Biochemist: The target is a STAS domain-containing protein from Pseudomonadota, or possibly one domain of it: MSQMTVEDANTWHLSGELTFATVSALFAELHQRAQQTWPQTIDLRDVTHTDSAGLALLIELRRQTQNSPLVFRNLPTQMMTLANVHSVQALLI

The starting design is an 88-residue minibinder: DDIDIDDLSKDEFVEEMKELADELKKAKKKKKKDDDDDDDLKKKIQRIVIKLLRLFFRFIVNYANDNGNEKLLMKAIKILNSAFGIAQ

This is the structural model for those sequences.
Amino acid sequence: MSQMTVEDANTWHLSGELTFATVSALFAELHQRAQQTWPQTIDLRDVTHTDSAGLALLIELRRQTQNSPLVFRNLPTQMMTLANVHSVQALLI
Amino acid sequence: DDIDIDDLSKDEFVEEMKELADELKKAKKKKKKDDDDDDDLKKKIQRIVIKLLRLFFRFIVNYANDNGNEKLLMKAIKILNSAFGIAQ
């Protein structure tokens, strides 16, 4: 299960799983809320599980916000390991 | 070789993912064998990974919520995991 909440005016909070099972629904929810504006920051502190689909989600969100790139905070170690192995860590930081 | 992914069918997404996954595996094997800090090869691997993730994510967005696509989604997930060397 994954959830997205608005933590404060400029920060959204993702929690739970960022995996093949969850990223499609999360992507739709993020874009529904982003119709007005994206936040400055997405906080991943409470993400408990991730895989390659979670990595793909964050890379796509950063690509879509190139003019004012999203800041990802508290990236899970598991995701940073995935990104580093595939030489795409710079796309998240 | 910029493919317009908005025009791809579901089967074409999976076939393109398979081709990119094979390219990635070959590039990773070459990097290991050369024991060489080749910046051009690192950049090539990065480009393939980005293309694969874009293609996979676009497939998820376009097709993953349709129950008729479940088997194809599982195939796409398997291709991606094999390319990244992850058992999932």

Where do they meet?

Structural biologist: Every structure and binding effect here comes from computational prediction rather than laboratory measurement. The site is mostly helical and largely nonpolar. The binder's second helix runs from target V88 and L91, across A56 and I59, to V23 and F27. Its third helix covers target F20 and S52, while its first reaches target H86.

Biochemist: In the first trial, can F57M+N81E+F84R+Q88P out-bind the starting design?

Structural biologist: No, it is predicted to fall short. Originally, binder F57 lies among target V23, F27, A56, L57 and E60, binder N81 meets target F20, and binder F84 meets target S52 and H86. The binder's terminal Q88 has no lasting partner. The variant cannot be placed reliably on the target. New charges at the interface may be costly, but no single mutation can be blamed.

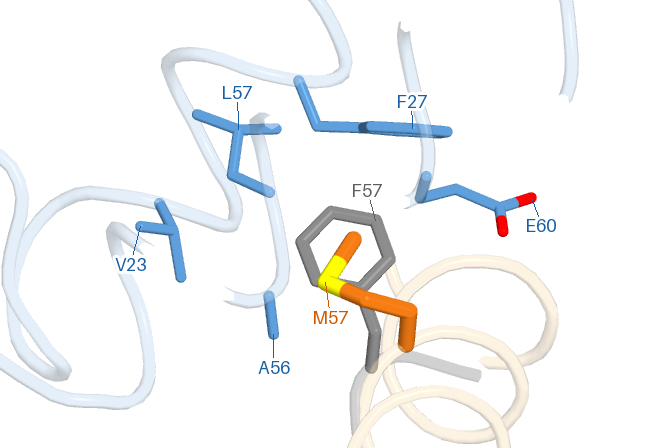
Binder F57M is shown beside target V23, F27, A56, L57 and E60, with the old side chain gray, the new one orange and target residues blue. Here and below, any dashes link polar atoms that lie close in one sampled model; the discussion ignores those that don't recur across predictions.

Biochemist: Might F56L be expected to bind more poorly?

Structural biologist: No, predicted binding is similar. On the binder's second helix, F56 rests against target F20 and A53, whereas leucine only grazes that alanine. The aromatic ring seems dispensable here, but the starting design remains the running best.

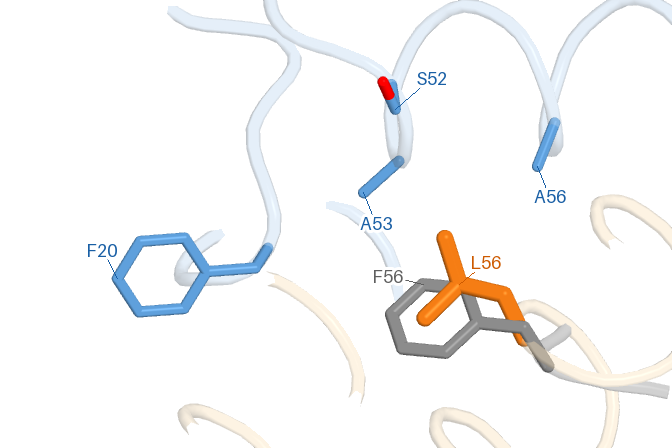
Binder F56L is shown with target F20, S52, A53 and A56.

Biochemist: What is the impact of I60V on binding strength?

Structural biologist: Computed strength is unaffected. Binder I60, on the second helix, touches target V23 and S24. Valine, one carbon smaller, keeps only the serine contact. The hydrogen bond from binder K28 to target H86 also disappears, suggesting that neither lost interaction is decisive.

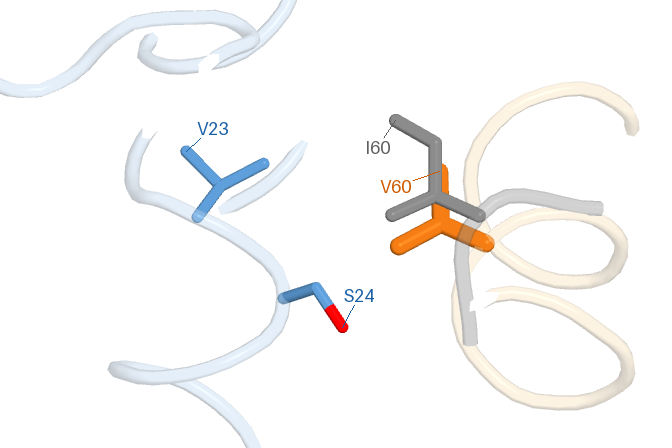
Binder I60V is shown with target V23 and S24.

Biochemist: With Q46Y+F56Y+I77L+F84Q, would the binder hold on more firmly?

Structural biologist: No, it is modelled to hold about as firmly as before. Binder Y46 trades a hydrogen bond to the target's S87 backbone for packing against V88 and L91. Binder Y56 keeps target A53 but exchanges F20 for S52. On the binder's third helix, L77 loses target F20, while Q84 hydrogen-bonds to target H86. Other contacts rearrange too, and the gains and losses may cancel.

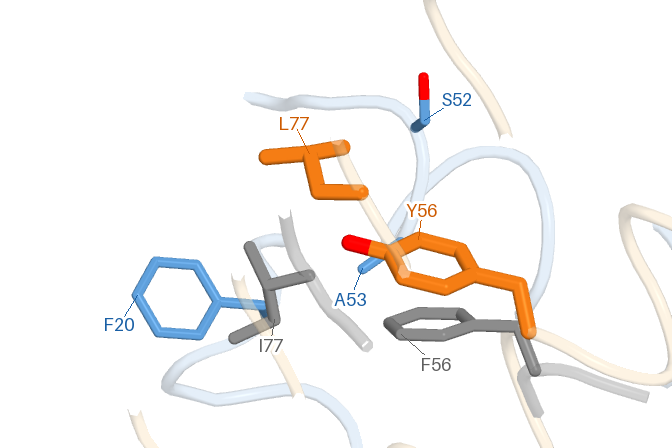
Binder F56Y and I77L are shown with target F20, S52 and A53.

Biochemist: In which direction does F84Q alone push binding?

Structural biologist: Nowhere; the prediction stays put. Glutamine gives up the ring's contact with target S52 but stays against H86, adding a hydrogen bond through its amide. Meanwhile, binder K28 loses its own bond to that histidine, and binder I86 leaves target L82. A neutral polar side chain appears acceptable here.

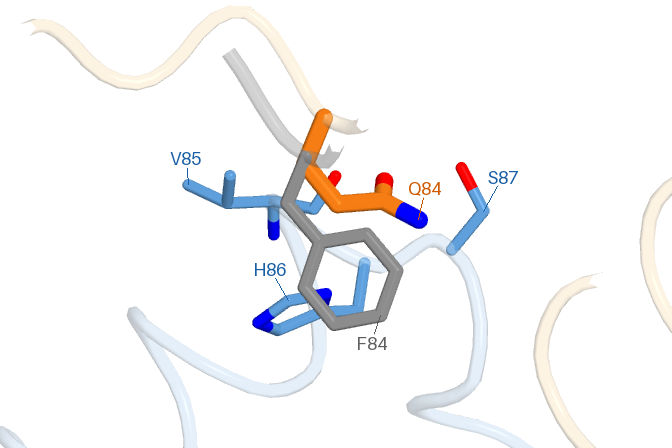
Binder F84Q is shown with target V85, H86 and S87, with the old binder overlaid on the new pose.

Biochemist: Rank N65S against the running best: which binds more strongly?

Structural biologist: Neither; they look equivalent in the predictions. N65, in a binder loop, only brushes target S24, and the shorter serine has no consistent contact. There was probably little to lose.

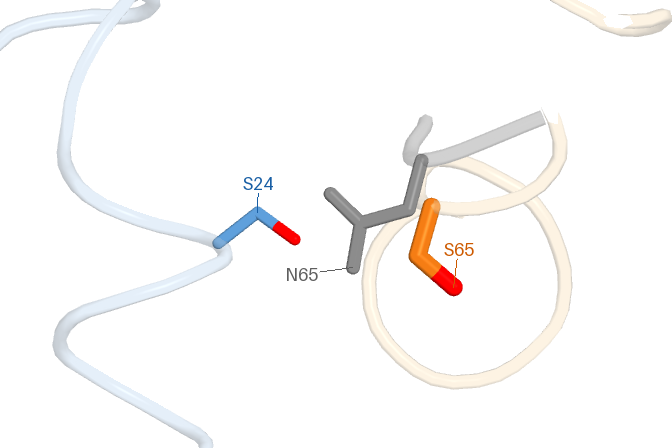
Binder N65S is shown with target S24.

Biochemist: Can I45A out-bind the running best?

Structural biologist: No, a tie is predicted. I45, on the binder's second helix, only just reaches target H86, and alanine has no stable contact. Binder K28 again loses its hydrogen bond to that histidine without evident cost.

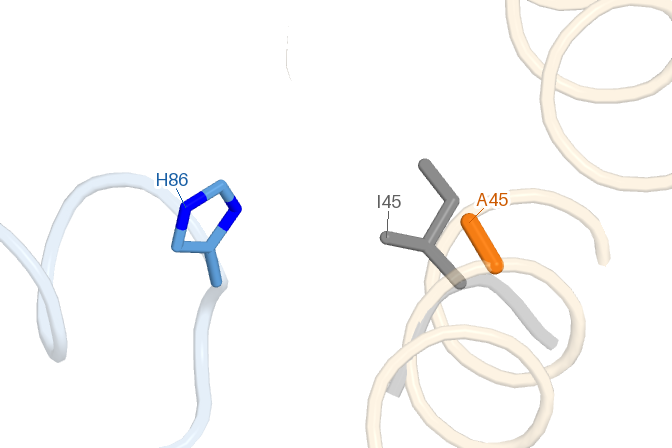
Binder I45A is shown with target H86.

Biochemist: Might K31L+Q46R+V61L+M74A bind more poorly?

Structural biologist: No, similar binding is expected. Binder R46 preserves the hydrogen bond to the target's S87 backbone, and binder L61 still meets target F27, so both inherit the old roles. Binder L31 gains a glancing touch on target S87, while binder position 74 stays out of contact. Binder F56 and L80 lose target A53 and S52, respectively.

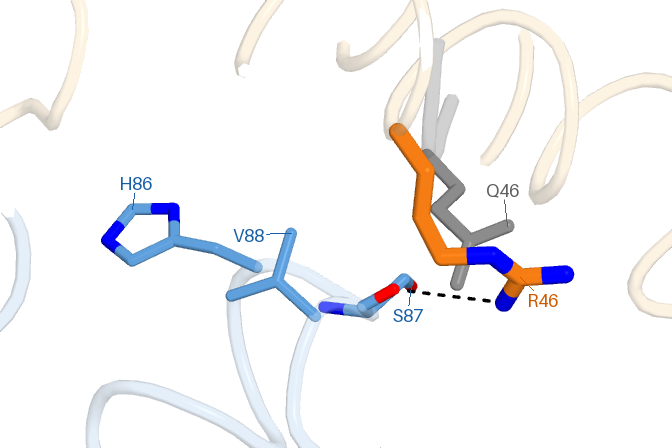
Binder Q46R is shown with target H86, S87 and V88.

Biochemist: What does K28Y do to binding strength?

Structural biologist: It leaves predicted strength unchanged. K28, on the binder's first helix, lies against target H86 and hydrogen-bonds to it. Tyrosine merely skims target V85, and binder I86 loses target L82. This is more direct evidence that the lysine's bond is optional.

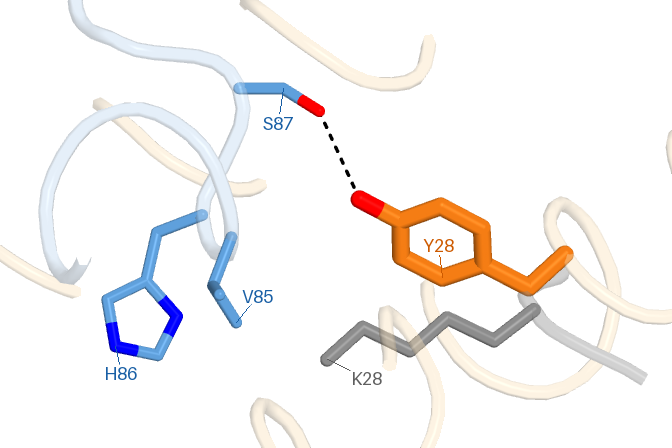
Binder K28Y is shown with target V85, H86 and S87.

Biochemist: Would L53Y+F57Y+I77L+F84L give a firmer hold?

Structural biologist: No, a weaker hold is predicted. Binder L53 originally sits against target A56 and I59, one helical turn from binder F57, while binder I77 and F84 cover target F20, S52 and H86. The variant has no dependable bound arrangement. Two tyrosines might crowd the centre of the interface, but this trial cannot separate the four mutations.

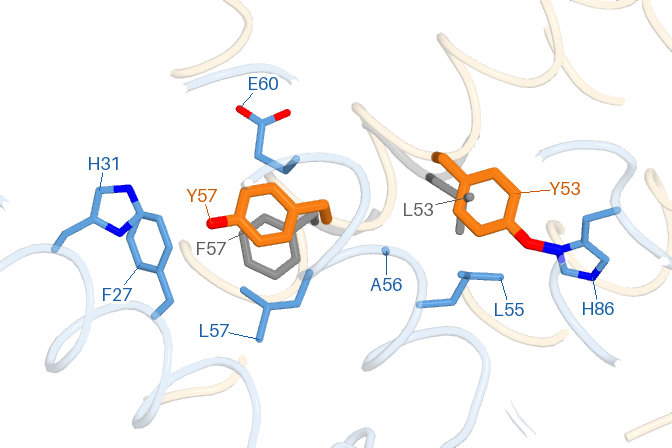
Binder F57Y and L53Y are shown with target F27, H31, L55, A56, L57, E60 and H86.

Biochemist: Which way does F57Y alone move binding?

Structural biologist: Downward, according to the prediction. Tyrosine adds only a hydroxyl to the ring lying against target V23, F27, A56, L57 and E60, yet the binder no longer settles into a trustworthy position. My inference is that this mostly nonpolar pocket lacks either room or a hydrogen-bond partner for the hydroxyl.

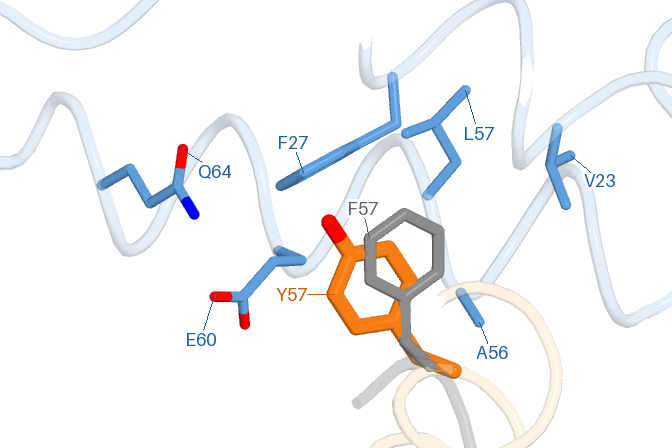
Binder F57Y is shown with target V23, F27, A56, L57, E60 and Q64.

Biochemist: Which binds more strongly, F57L+L73V+I77E+N81A or the running best?

Structural biologist: Neither; their computed binding looks equivalent. Leucine at binder position 57 keeps all the ring's partners except target V23, so the pocket apparently accepts a smaller, branched hydrocarbon. Binder E77 still touches target F20, binder A81 loses that contact, and binder position 73 stays off the interface. The starting design is still the running best.

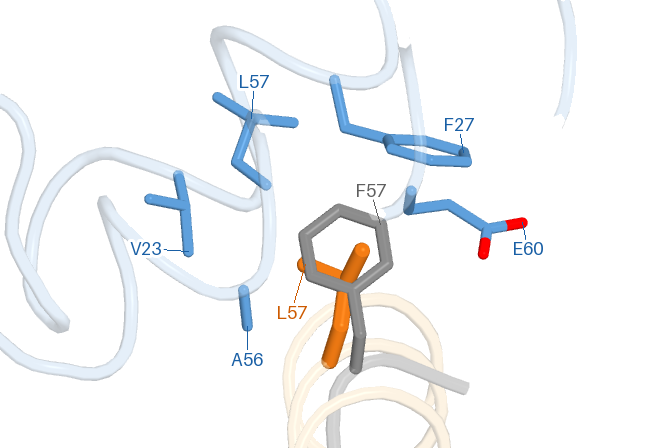
Binder F57L is shown with target V23, F27, A56, L57 and E60.

Biochemist: Can L53A out-bind it?

Structural biologist: Yes, it is predicted to. Alanine at binder position 53 retains leucine's partners, target A56 and I59. Binder K31 gains a hydrogen bond to target S87, and binder I50 and F84 reach target R63 and A56, respectively, although binder F56 and L80 lose target A53 and S52. A smaller side chain may let the helices nestle together more comfortably. L53A is carried forward.

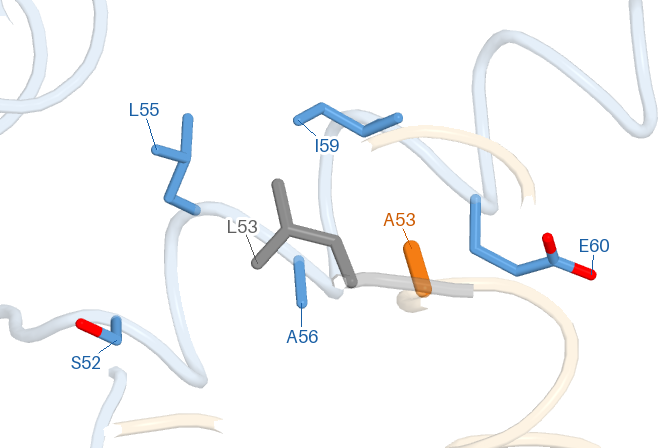
Binder L53A is shown with target S52, L55, A56, I59 and E60.

Biochemist: Might adding I77E be expected to make binding poorer?

Structural biologist: No, it is expected to bind better. Both side chains touch target F20 from the binder's third helix, so the contacts don't explain the gain. Glutamate could offer its methylenes to the ring while leaving its charge in water. It appeared earlier in a tie, but alongside other mutations and without L53A. The running best is now L53A+I77E.

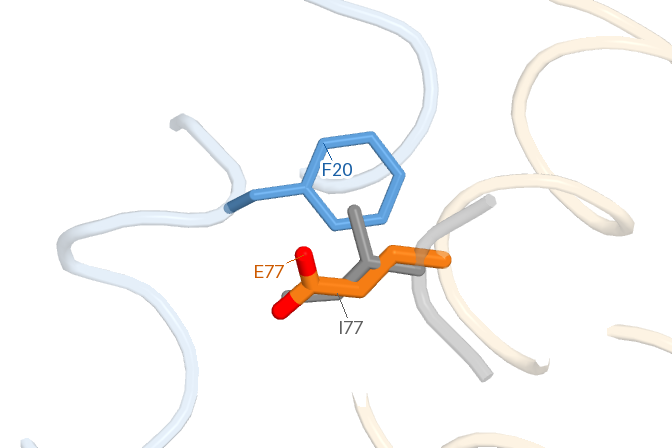
Binder I77E is shown with target F20.

Biochemist: What is the impact of F13Q+Q46K+F57I+F84M?

Structural biologist: Predicted binding strength increases. Binder I57 keeps target F27, A56, L57 and E60 while releasing V23. Binder F84 had come to touch target S52, L55, A56 and H86; methionine keeps the leucine and alanine contacts and makes a backbone hydrogen bond to the histidine. Binder K46 rests on target L91, as Q46 did by this stage, and binder position 13 remains out of contact.

Elsewhere, binder V49, R54 and F56 gain target L91, E60 and A53, respectively. Replacing two rigid interface rings may ease the fit, but no mutation is isolated. All four join the running best.

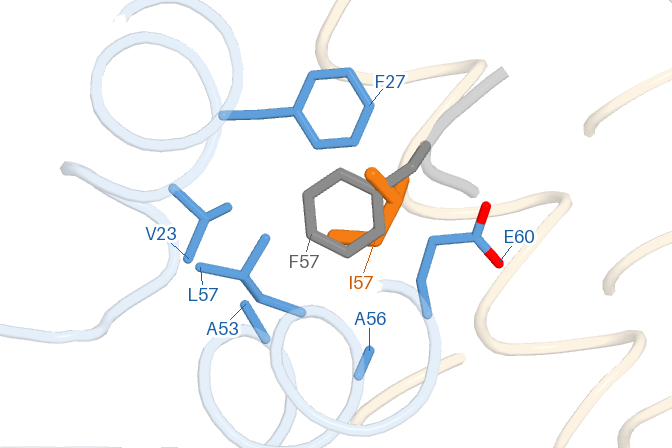
Binder F57I is shown with target V23, F27, A53, A56, L57 and E60.

Biochemist: With N67P, would the binder hold on more firmly?

Structural biologist: No, the modelled hold is about the same. Neither residue engages the target from this binder loop. The loop seems to tolerate proline's restricted backbone, but the mutation is not kept.

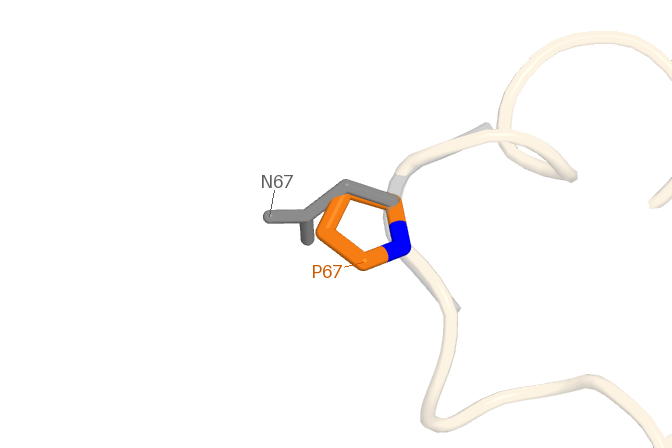
Binder N67P is shown, with no target residue near enough to draw.

Biochemist: In which direction does R47K push binding?

Structural biologist: Predicted binding stays where it was. Although this position is on the binder's second helix, neither side chain makes lasting contact with the target, and the positive charge is conserved. The running best keeps arginine.

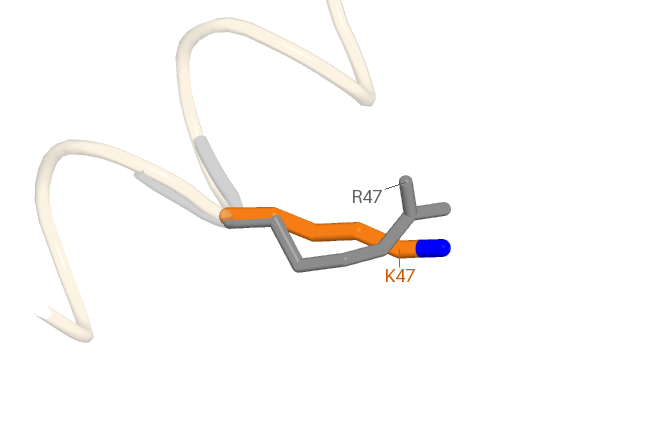
Binder R47K is shown without target residues, as none lies close enough.

Biochemist: Rank A53I+R54L+F56Y+I60L against the running best: which binds more strongly?

Structural biologist: The running best does, by prediction. Binder I53 keeps target A56 but loses I59. Binder L54 removes a positive charge near target R63, but also the contact with target E60. Binder Y56 adds target A56, and binder L60 adds target S24 and F27. Among other shifts, binder V49, I50 and I57 lose target L91, R63 and L57, respectively. Renewed bulk at binder position 53 may displace the helix, which would fit the L53A result, though the other mutations could contribute.

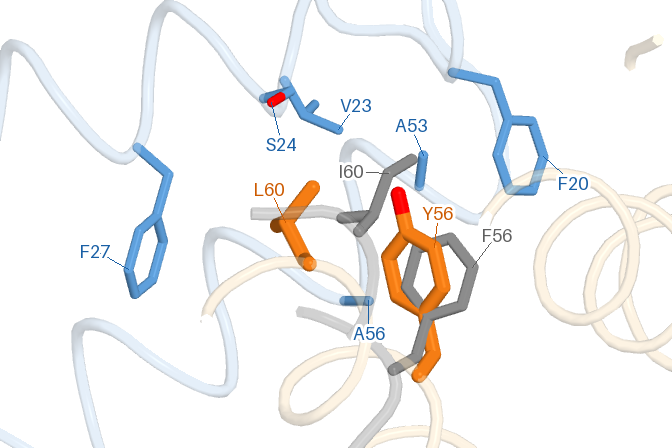
Binder F56Y and I60L are shown with target F20, V23, S24, F27, A53 and A56.

Biochemist: Which design is best overall?

Structural biologist: The one carrying F13Q+Q46K+L53A+F57I+I77E+F84M. It is predicted to bind far better than the start, and its interface is modelled with confidence.

Its sequence is: DDIDIDDLSKDEQVEEMKELADELKKAKKKKKKDDDDDDDLKKKIKRIVIKLARLFIRFIVNYANDNGNEKLLMKAEKILNSAMGIAQ

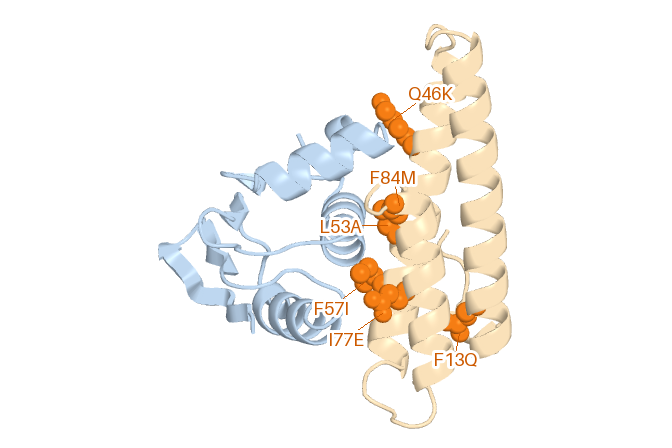
The whole final complex is shown with the target pale blue, the binder pale orange and side chains that differ from the start as orange spheres.

Biochemist: So what does this target want from a binder?

Structural biologist: The predictions favor a nonpolar helical face with modest bulk at its centre. Binder position 53 does best with alanine, opposite target A56 and I59. Binder position 57 suits a hydrocarbon beside target F27: isoleucine is in the best design, and phenylalanine and leucine appear acceptable. On either side, binder V49 and I50 cover target V88, L91 and R63, while binder F56, I60 and V61 cover target F20, V23 and F27.

On the binder's third helix, the predictions favor glutamate over isoleucine at position 77, which joins L80 and N81 around target F20. Methionine at binder position 84, favored as part of a group, meets target L55 and A56, and binder residues 83 to 85 make backbone hydrogen bonds to target H86.

They argue against tyrosine at binder position 57 and, less certainly, against bulky residues at 53, and they offer little reward for single changes at the fringe of the interface.